The target is an IPT/TIG domain-containing protein from an unclassified Streptomyces, and the sequence used here may represent just one domain of it. The site is a patch of strands and adjoining loops where hydrophobic side chains and prolines mix with small polar residues.

Target sequence: MPASHPAGDARDTPCSHGTRTTHGPTHHYTYLAVPAVSSLNPSSGPALGGTAVTLTGSGLTYADEVRFGSVPVPFTAVSDTQIIAVAPAGVPGTVTVVVRTPAGTASGIPYQYVT

The binder is an antibody Fv, starting from: VH: EVQLQQPGPVLVKPGASVRMSCKASGYNFTNSVMNWVKQSHGKSLEWIGIILPFDGVTKYNQKFKGKATLTVDTSSSTAYMELNSLTSEDSAVYYCTRYFYSYRRGRIFQYWGQGTSVTVSS VL: DVVLTQTPLSLPVNIGDQASISCKSTKSLLGYGGAAQLDWYLQKPGQSPQLLIYLVSKRASGVPDRFSGSGSGTDFTLKISRVEAEDLGVYYCFQRGNPSTFGSGTKLEIK

Predicted structure:
């Protein structure tokens, strides 16, 4: 089964491609772009948390987890290029914001907790 | 203290439009997502959409695209929803609601407006 | 659209009883590799809804620990270990997706 393009929502399983890929015993044949996050806006906020943070990137439509450091948070995938997430409480310093999709993990964009 | 103030009941004619407000106080309006929710008489809740006041980004339930328009006025810390082409199916209570974490425990606390009752009647 | 079906629709209880409410989705909420965005709300008579549980099992601020959430895939449960009078009302599950949807509701009421 060949690779295919990323597609719409989960009901339109990305097996609809020009070329399909995925290799799991329970997965449909699909290809999704590997997720990436290029920026956060804002990129900092109070250690007490509660800041709405817009994550901008690519391949985000099917995001199934957003974490600030080790803490998963509520989020909304607005489009393939935008997620809005709510920063949790943290300690002052830097954490890494991570987004996961079925196609992989977008690593390593810093968020600054300030006092 | 956080408050979301919504207007009281409104009566409107079929075919008209209505614009309802949600005035926020007690928090940083621009940094928090605003949700809108419909509750038809004694029934379950329907999610309408969200708006982020910081940049005006919206996401709508497809069912409400073309029916509802979400906007904000950051200078007055007020979110608005406009419903157009009203029919009896639009008669409901409409809530605004937001998220934020409690700064003492790191958990989400959610504030809801009291709801605006809209009745569409000739 | 994901349909959330709650059972029972009405749950008569005595004060002090344990209560259990089921929410079943037409689509697995774990198909995206882990955390489900499945929340629980309570609407007390004459009030706006209030958040009880988010991300399946996390209690919102101010929610007593007699409330617990669990589940995965298509099957989720809210439990109340000892019902108190302030717990009466209608309970809704909610999934955040495209679109987000609420469950059908479960009315917790005095037997």
């Amino acid at each position: 089964m060949p690779a295919s393009h990323p597609a719409g929502d989960a009901r339109d399983t990305p097996c609809s491609h020009g070329t399909r890929t995925t290799h799991g015993p329970t997965h449909h044949y699909t290809y999704l772009a590997v997720p990436a996050v290029s920026s956060l806006n804002p990129s900092s906020g109070p250690a007490l948390g509660g800041t709405a943070v817009t994550l901008t990137g690519s391949g985000l439509t099917y995001a199934d987890e957003v974490r600030f450091g080790s803490v998963p948070v509520p989020f909304t995938a607005v489009s393939d290029t935008q997620i809005i997430a709510v920063a949790p409480a943290g300690v002052p310093g830097t954490v890494t914001v991570v987004v996961r999709t079925p196609a992989g993990t977008a690593s390593g964009i810093p968020y600054q907790y300030v006092t | 203290e956080v408050q979301l103030q919504q207007p009281g009941p409104v009566l409107v004619k079929p075919g008209a439009s209505v614009r309802m407000s949600c005035k926020a106080s007690g928090y940083n309006f621009t940094n928090s997502v605003m949700n809108w929710v419909k509750q038809s008489h004694g029934k379950s809740l329907e999610w309408i959409g969200i708006i982020l006041p910081f940049d005006g980004v919206t996401k709508y339930n497809q069912k409400f695209k073309g029916k509802a328009t979400l906007t904000v006025d950051t200078s007055s810390s007020t979110a608005y929803m406009e419903l157009n082409s009203l029919t009896s199916e639009d008669s409901a209570v409409y809530y605004c609601t937001r998220y934020f974490y409690s700064y003492r425990r790191g958990r989400i606390f959610q504030y809801w407006g009291q709801g605006t009752s809209v009745t569409v009647s000739s | 659209d994901v349909v959330l079906t709650q059972t029972p629709l009405s749950l008569p209880v005595n004060i002090g009883d344990q209560a259990s409410i089921s929410c079943k989705s037409t689509k697995s909420l774990l198909g995206y590799g882990g955390a489900a965005q499945l929340d629980w709300y309570l609407q007390k008579p004459g009030q706006s809804p209030q958040l009880l549980i988010y991300l399946v099992s996390k209690r919102a601020s101010g929610v007593p620990d007699r409330f617990s959430g669990s589940g995965s895939g298509t099957d989720f449960t809210l439990k109340i270990s000892r019902v108190e009078a302030e717990d009466l009302g209608v309970y809704y599950c909610f999934q955040r997706g495209n679109p987000s949807t609420f469950g059908s509701g479960t009315k917790l009421e005095i037997k």

Numbering runs sequentially along each chain, and binder residues are marked VH or VL. All structures and outcomes come from computation, not from experiment.

At the start, VH I50, L52 and V57 in CDR-H2 rest on target T76, I84 and V78, respectively. CDR-H3 reaches the region around target L48 and V86, while VL covers the stretch around target P72 and F75.

## Variant 1: VH 33 and 54

What happens with VH V33→I/F54→N?

The modelled interface improves. VH V33 in CDR-H1 only grazes target A52 and I84, whereas the longer isoleucine settles against I84, a plausible hydrophobic gain. In CDR-H2, asparagine gives up most of the phenylalanine's contact with target N41 but puts a polar group near that amide. Either change could be responsible, and both enter the working design.

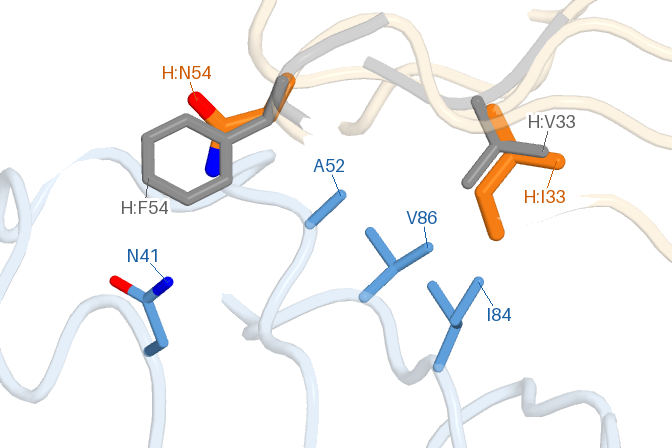
VH V33→I/F54→N near target N41, A52, I84 and V86, with old side chains gray, new ones orange and target residues blue. Dashes in these pictures mark polar contacts in a single prediction; the description keeps to bonds found in a majority of the models.

## Variant 2: VH 54, VL 30 and 32

How does VH N54→F with VL L30→V/Y32→F fare?

The combination is predicted to be damaging. Phenylalanine at VH 54 regains its contact with target N41, but CDR-L1 loosens: the shorter VL V30 only brushes target D64, and VL F32, lacking the hydroxyl, keeps target R100 but loses E65. Contacts with target G50 and P74 also go, so the cost may be spread out. The working design stays.

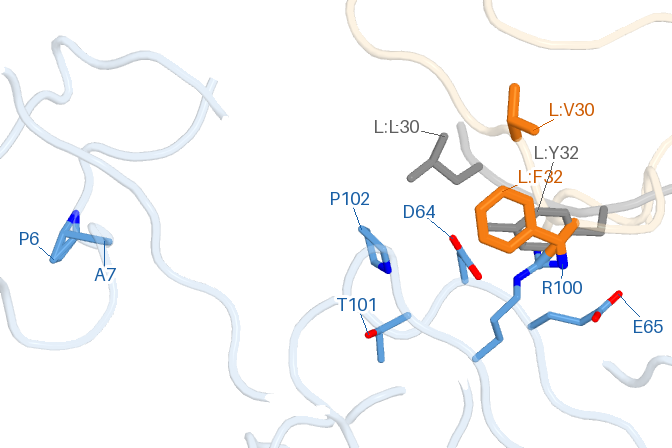
VL L30→V/Y32→F, with target residues including D64, E65 and R100.

## Variant 3: VH 106, VL 32

What follows from VH G106→S with VL Y32→P?

The modelled interface deteriorates. Serine in CDR-H3 skims target A89 just as glycine does. Proline at VL 32 loses the tyrosine's contacts with target E65 and R100, and VL L55 leaves target P74. Proline's short reach and constrained backbone make it the likelier cause. Neither change is kept.

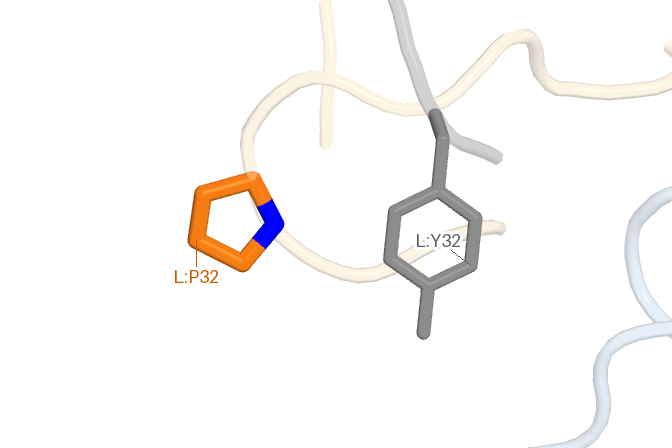
VL Y32→P, with the old binder laid onto the new pose and no target residue close enough to be drawn.

## Variant 4: VH 31, VL 28 and 35

What is the effect of VH N31→Y with VL S28→T/A35→K?

The modelled interface improves greatly. VH Y31 in CDR-H1 preserves the backbone-to-backbone hydrogen bond with target A52 and adds packing against P42 and T51; aromatic rings often sit well on proline. In CDR-L1, VL 28 has no steady contact before or after, and VL K35 loses the alanine's contact with target P72.

The binder also shifts. VH N54 and D55 now hydrogen-bond to target N41 and T54, respectively, and VH L52 reaches target A52. VH K59 loses its bond to the target A77 backbone, and VH Y101 leaves target V86 and A87. The tyrosine is the most visible contributor, though it is not tested alone. All three changes are carried forward.

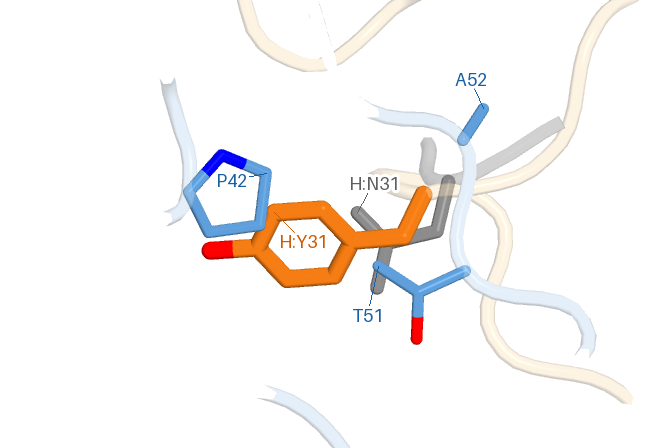
VH N31→Y beside target P42, T51 and A52.

## Variant 5: VH 31 and 57, VL 32

Where does VH Y31→W/V57→M with VL Y32→N lead?

It is predicted to be very damaging. Tryptophan keeps the tyrosine's contacts and adds target N41, while methionine covers the same target V78, Q82 and I84 as valine. However, VL 32 moves from target V73 and P74 to E65 and R100, and in the shifted pose VH N54 and D55 lose their hydrogen bonds. Those losses may outweigh the new contacts. The working design is unchanged.

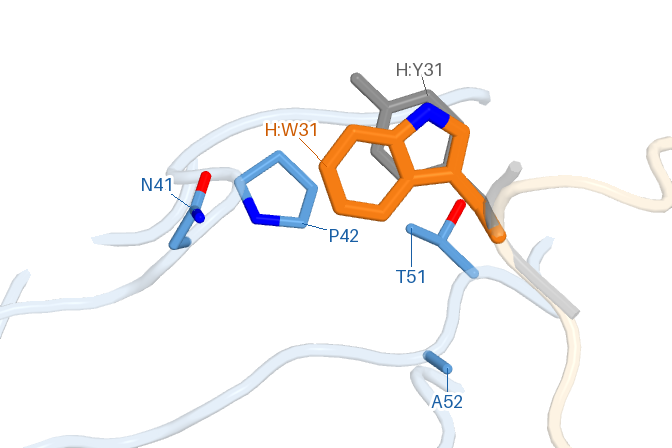
VH Y31→W with target N41, P42, T51 and A52.

## Variant 6: VH 31, VL 32

And VH Y31→N with VL Y32→L?

The modelled interface deteriorates sharply. Asparagine retains the backbone bond to target A52 but not the packing on P42 and T51. Leucine at VL 32 finds no steady partner in place of target V73 and P74. As the pose moves, VH N54 loses its bond to target N41 and VH V57 leaves target Q82. Both tyrosines may help position the binder, and both stay.

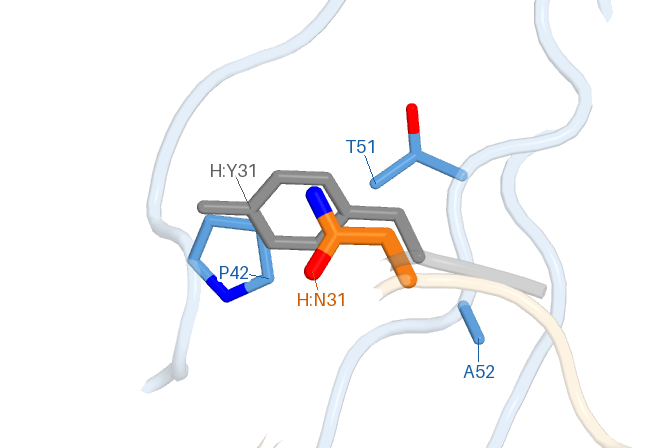
VH Y31→N next to target P42, T51 and A52.

## Variant 7: VH 31 and 103

What do VH Y31→M/Y103→I do?

They are predicted to be highly damaging together. Methionine contacts the same target residues as VH Y31, so contacts at that position do not explain the result. In CDR-H3, isoleucine loses target L48 and only grazes A89. The binder shifts, again giving up the hydrogen bond to target N41 and the contact between VH V57 and target Q82, which may be part of the cost. The variant is set aside.

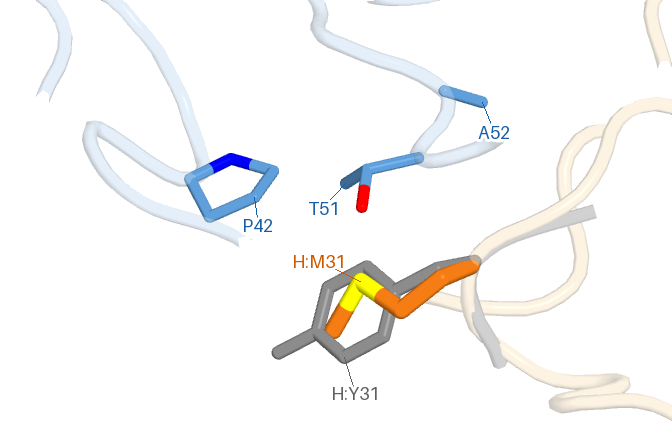
VH Y31→M against target P42, T51 and A52.

## Variant 8: VH 31 and 54

How does the interface respond to VH Y31→L/N54→H?

It deteriorates markedly in the model. Leucine keeps only the backbone bond to target A52. Histidine both hydrogen-bonds to target N41 and packs against it, so that bond evidently cannot secure the interface by itself. In the altered pose, VL Y32 leaves target V73 and P74, and VH V57 leaves target Q82. The working design stands.

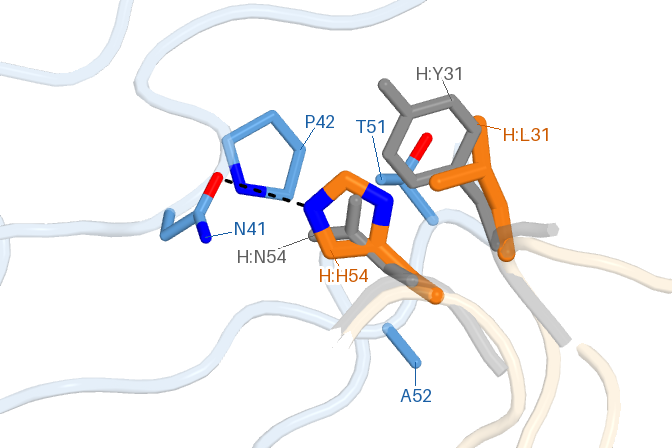
VH Y31→L/N54→H with target N41, P42, T51 and A52.

## Variant 9: VH 57 and 103

What comes of VH V57→A/Y103→F?

The pair is predicted to be severely damaging, and the binder can no longer be placed reliably. In the working design, VH V57 spans target V78, Q82 and I84, a surface alanine is probably too small to cover. Phenylalanine removes the hydroxyl from the ring lying on target L48 and A89. The two effects cannot be separated, and neither change is retained.

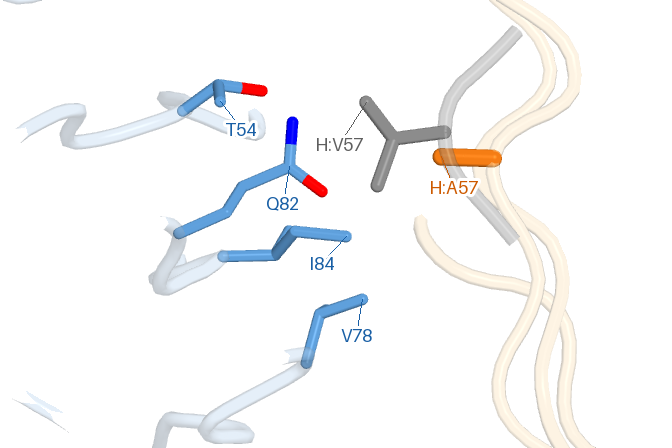
VH V57→A near target T54, V78, Q82 and I84.

## Variant 10: VH 31, 33 and 103

What about VH Y31→E/I33→D/Y103→F?

The modelled interface deteriorates steeply, leaving no dependable pose. Acidic side chains replace those resting on target P42, T51, A52 and I84, where no positive charge would offset the cost of burying them. That is a plausible cause, although VH Y103→F is also present and could contribute. The working design remains.

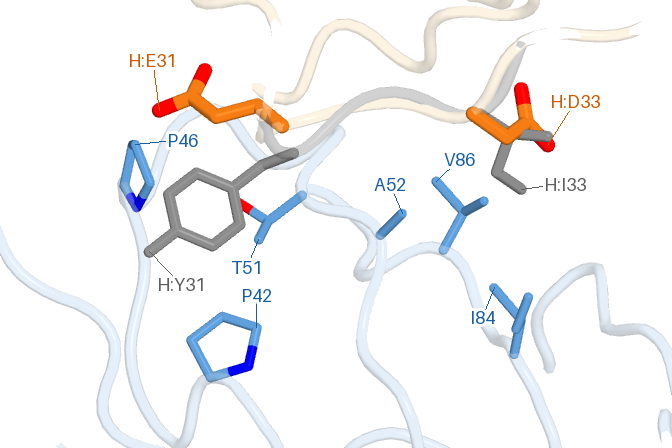
VH Y31→E/I33→D laid onto the earlier design's pose, with target residues including P42, T51, A52 and I84.

## Variant 11: VH 52, 55 and 58

How do VH L52→M/D55→H/T58→W turn out?

The prediction is that they are very damaging, with the binder's position uncertain. These CDR-H2 changes replace the leucine on target A52 and I84 and the aspartate bonded to target T54, and put a large ring where threonine just brushes target V78. Crowding or a lost hydrogen bond could be to blame. None is adopted.

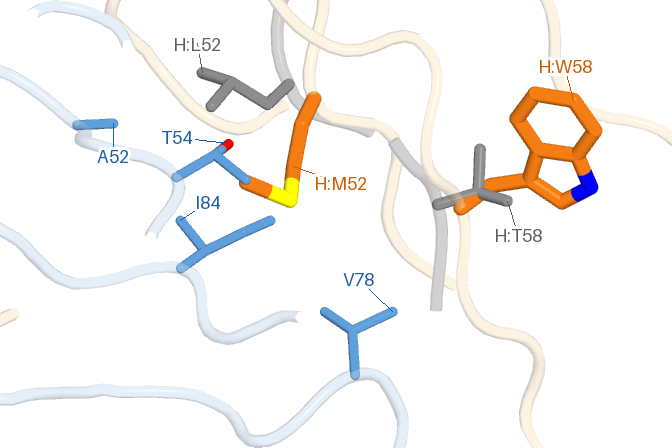
VH L52→M/T58→W laid onto the earlier design's pose, with target A52, T54, V78 and I84.

## Variant 12: VH 103, VL 37

What results from VH Y103→A with VL Q37→M?

The modelled interface deteriorates heavily, and no trustworthy pose emerges. Alanine removes the ring that lies on target L48 and A89. VL Q37 in CDR-L1 only grazes target P74 in the working design, but its amide bonds to the target F75 backbone in several earlier poses, which a methionine side chain cannot match. The working design is kept.

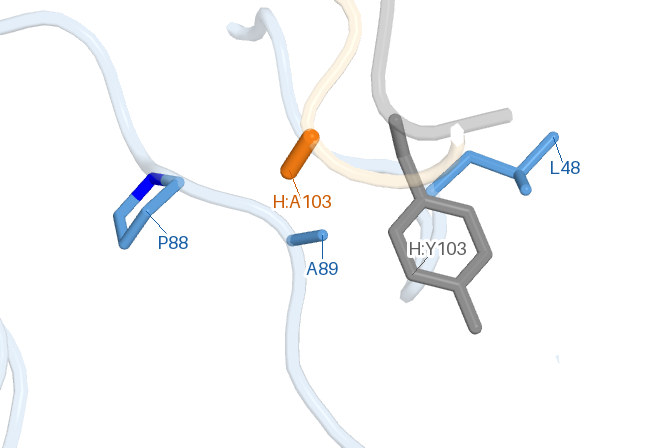
VH Y103→A laid onto the earlier design's pose, near target L48, P88 and A89.

## Variant 13: VH 103, VL 99

How does VH Y103→A do alongside VL P99→D?

This pairing is predicted to be advantageous. VH A103 loses target L48 but holds A89. VL 99 in CDR-L3 has no steady target contact as either residue, yet the pose shifts and its neighbour VL N98 now packs against target A77 and hydrogen-bonds to its backbone. Removing proline may free the loop to make this approach.

The ring at VH 103 is thus dispensable here. The contrast with variant 12 suggests that VL Q37→M harms, that VL P99→D compensates, or both. The two changes join the working design.

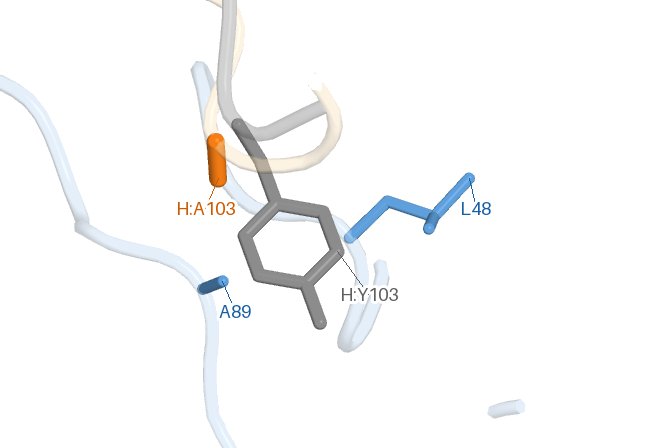
VH Y103→A with target L48 and A89, the old binder laid onto the new pose.

## Variant 14: VH 35 and 59

What is the outcome of VH N35→H/K59→S?

A large deterioration appears in the modelled interface. VH 35 in CDR-H1 has no steady target contact either way, and serine in CDR-H2 still touches target V78, so the local contacts explain little. The effect may be indirect: the pose shifts, VL N98 loses target A77 and VL Y32 loses target P74. Both changes are dropped.

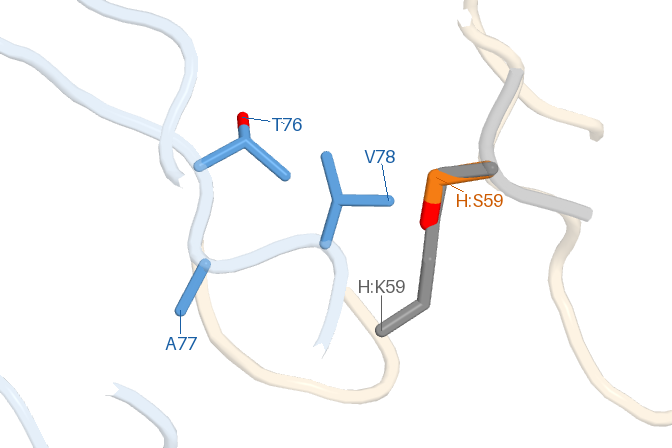
VH K59→S beside target T76, A77 and V78.

## Variant 15: VH 52, 54 and 57

What happens under VH L52→Y/N54→F/V57→P?

The set is predicted to be strongly damaging, and the model cannot settle on a placement. Tyrosine may crowd target A52 and I84, phenylalanine cannot form the side-chain hydrogen bond to target N41, and proline may distort CDR-H2 over target V78 and Q82. No single change can be blamed, and the working design stays as it is.

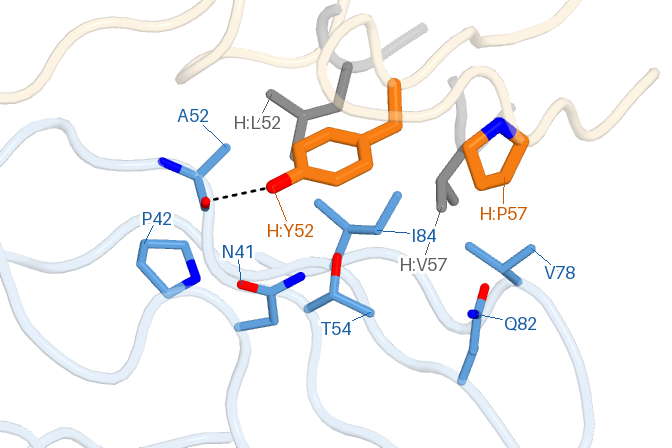
VH L52→Y/V57→P, with target residues including A52, V78, Q82 and I84.

## The resulting design

The best design overall is variant 13, whose confidently modelled interface improves greatly on the start. It carries VH N31→Y/V33→I/F54→N/Y103→A and VL S28→T/A35→K/P99→D.

Its sequence: VH: EVQLQQPGPVLVKPGASVRMSCKASGYNFTYSIMNWVKQSHGKSLEWIGIILPNDGVTKYNQKFKGKATLTVDTSSSTAYMELNSLTSEDSAVYYCTRYFYSARRGRIFQYWGQGTSVTVSS VL: DVVLTQTPLSLPVNIGDQASISCKSTKTLLGYGGKAQLDWYLQKPGQSPQLLIYLVSKRASGVPDRFSGSGSGTDFTLKISRVEAEDLGVYYCFQRGNDSTFGSGTKLEIK

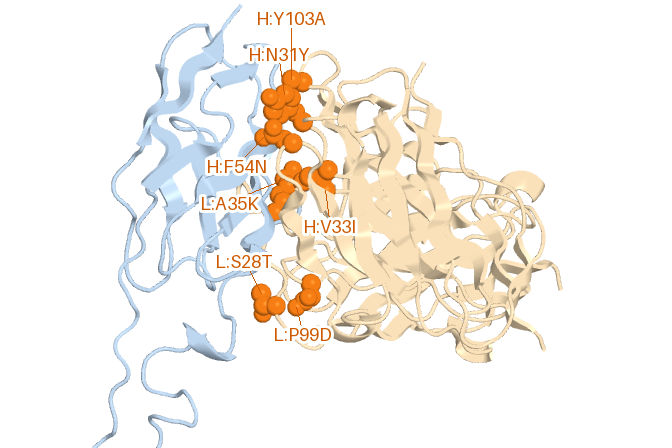
The whole final complex, with the target pale blue, the binder pale orange and side chains that differ from the start as orange spheres.

## What the target wants

The predictions favor aliphatic side chains over the target's strands: VH I33 and L52 on target A52 and I84, VH I50 on target T76, and VH V57 on target V78, Q82 and I84. Tyrosines suit the proline-bearing loops, with VH Y31 on target P42 and T51, and VL Y32 on target P72, V73 and P74.

Around this packing, they favor compact hydrogen-bonding groups: VH N54 for target N41, VH D55 for target T54, and VL N98 for the target A77 backbone. The VH 31 backbone pairs with target A52. Alanine suffices at VH 103, at least alongside VL D99.

The predictions argue against replacing either tyrosine, putting acids at VH 31 and 33, shrinking VH V57, or adding bulk or proline to CDR-H2. Every variant combines changes, so these preferences are inferences rather than isolated effects.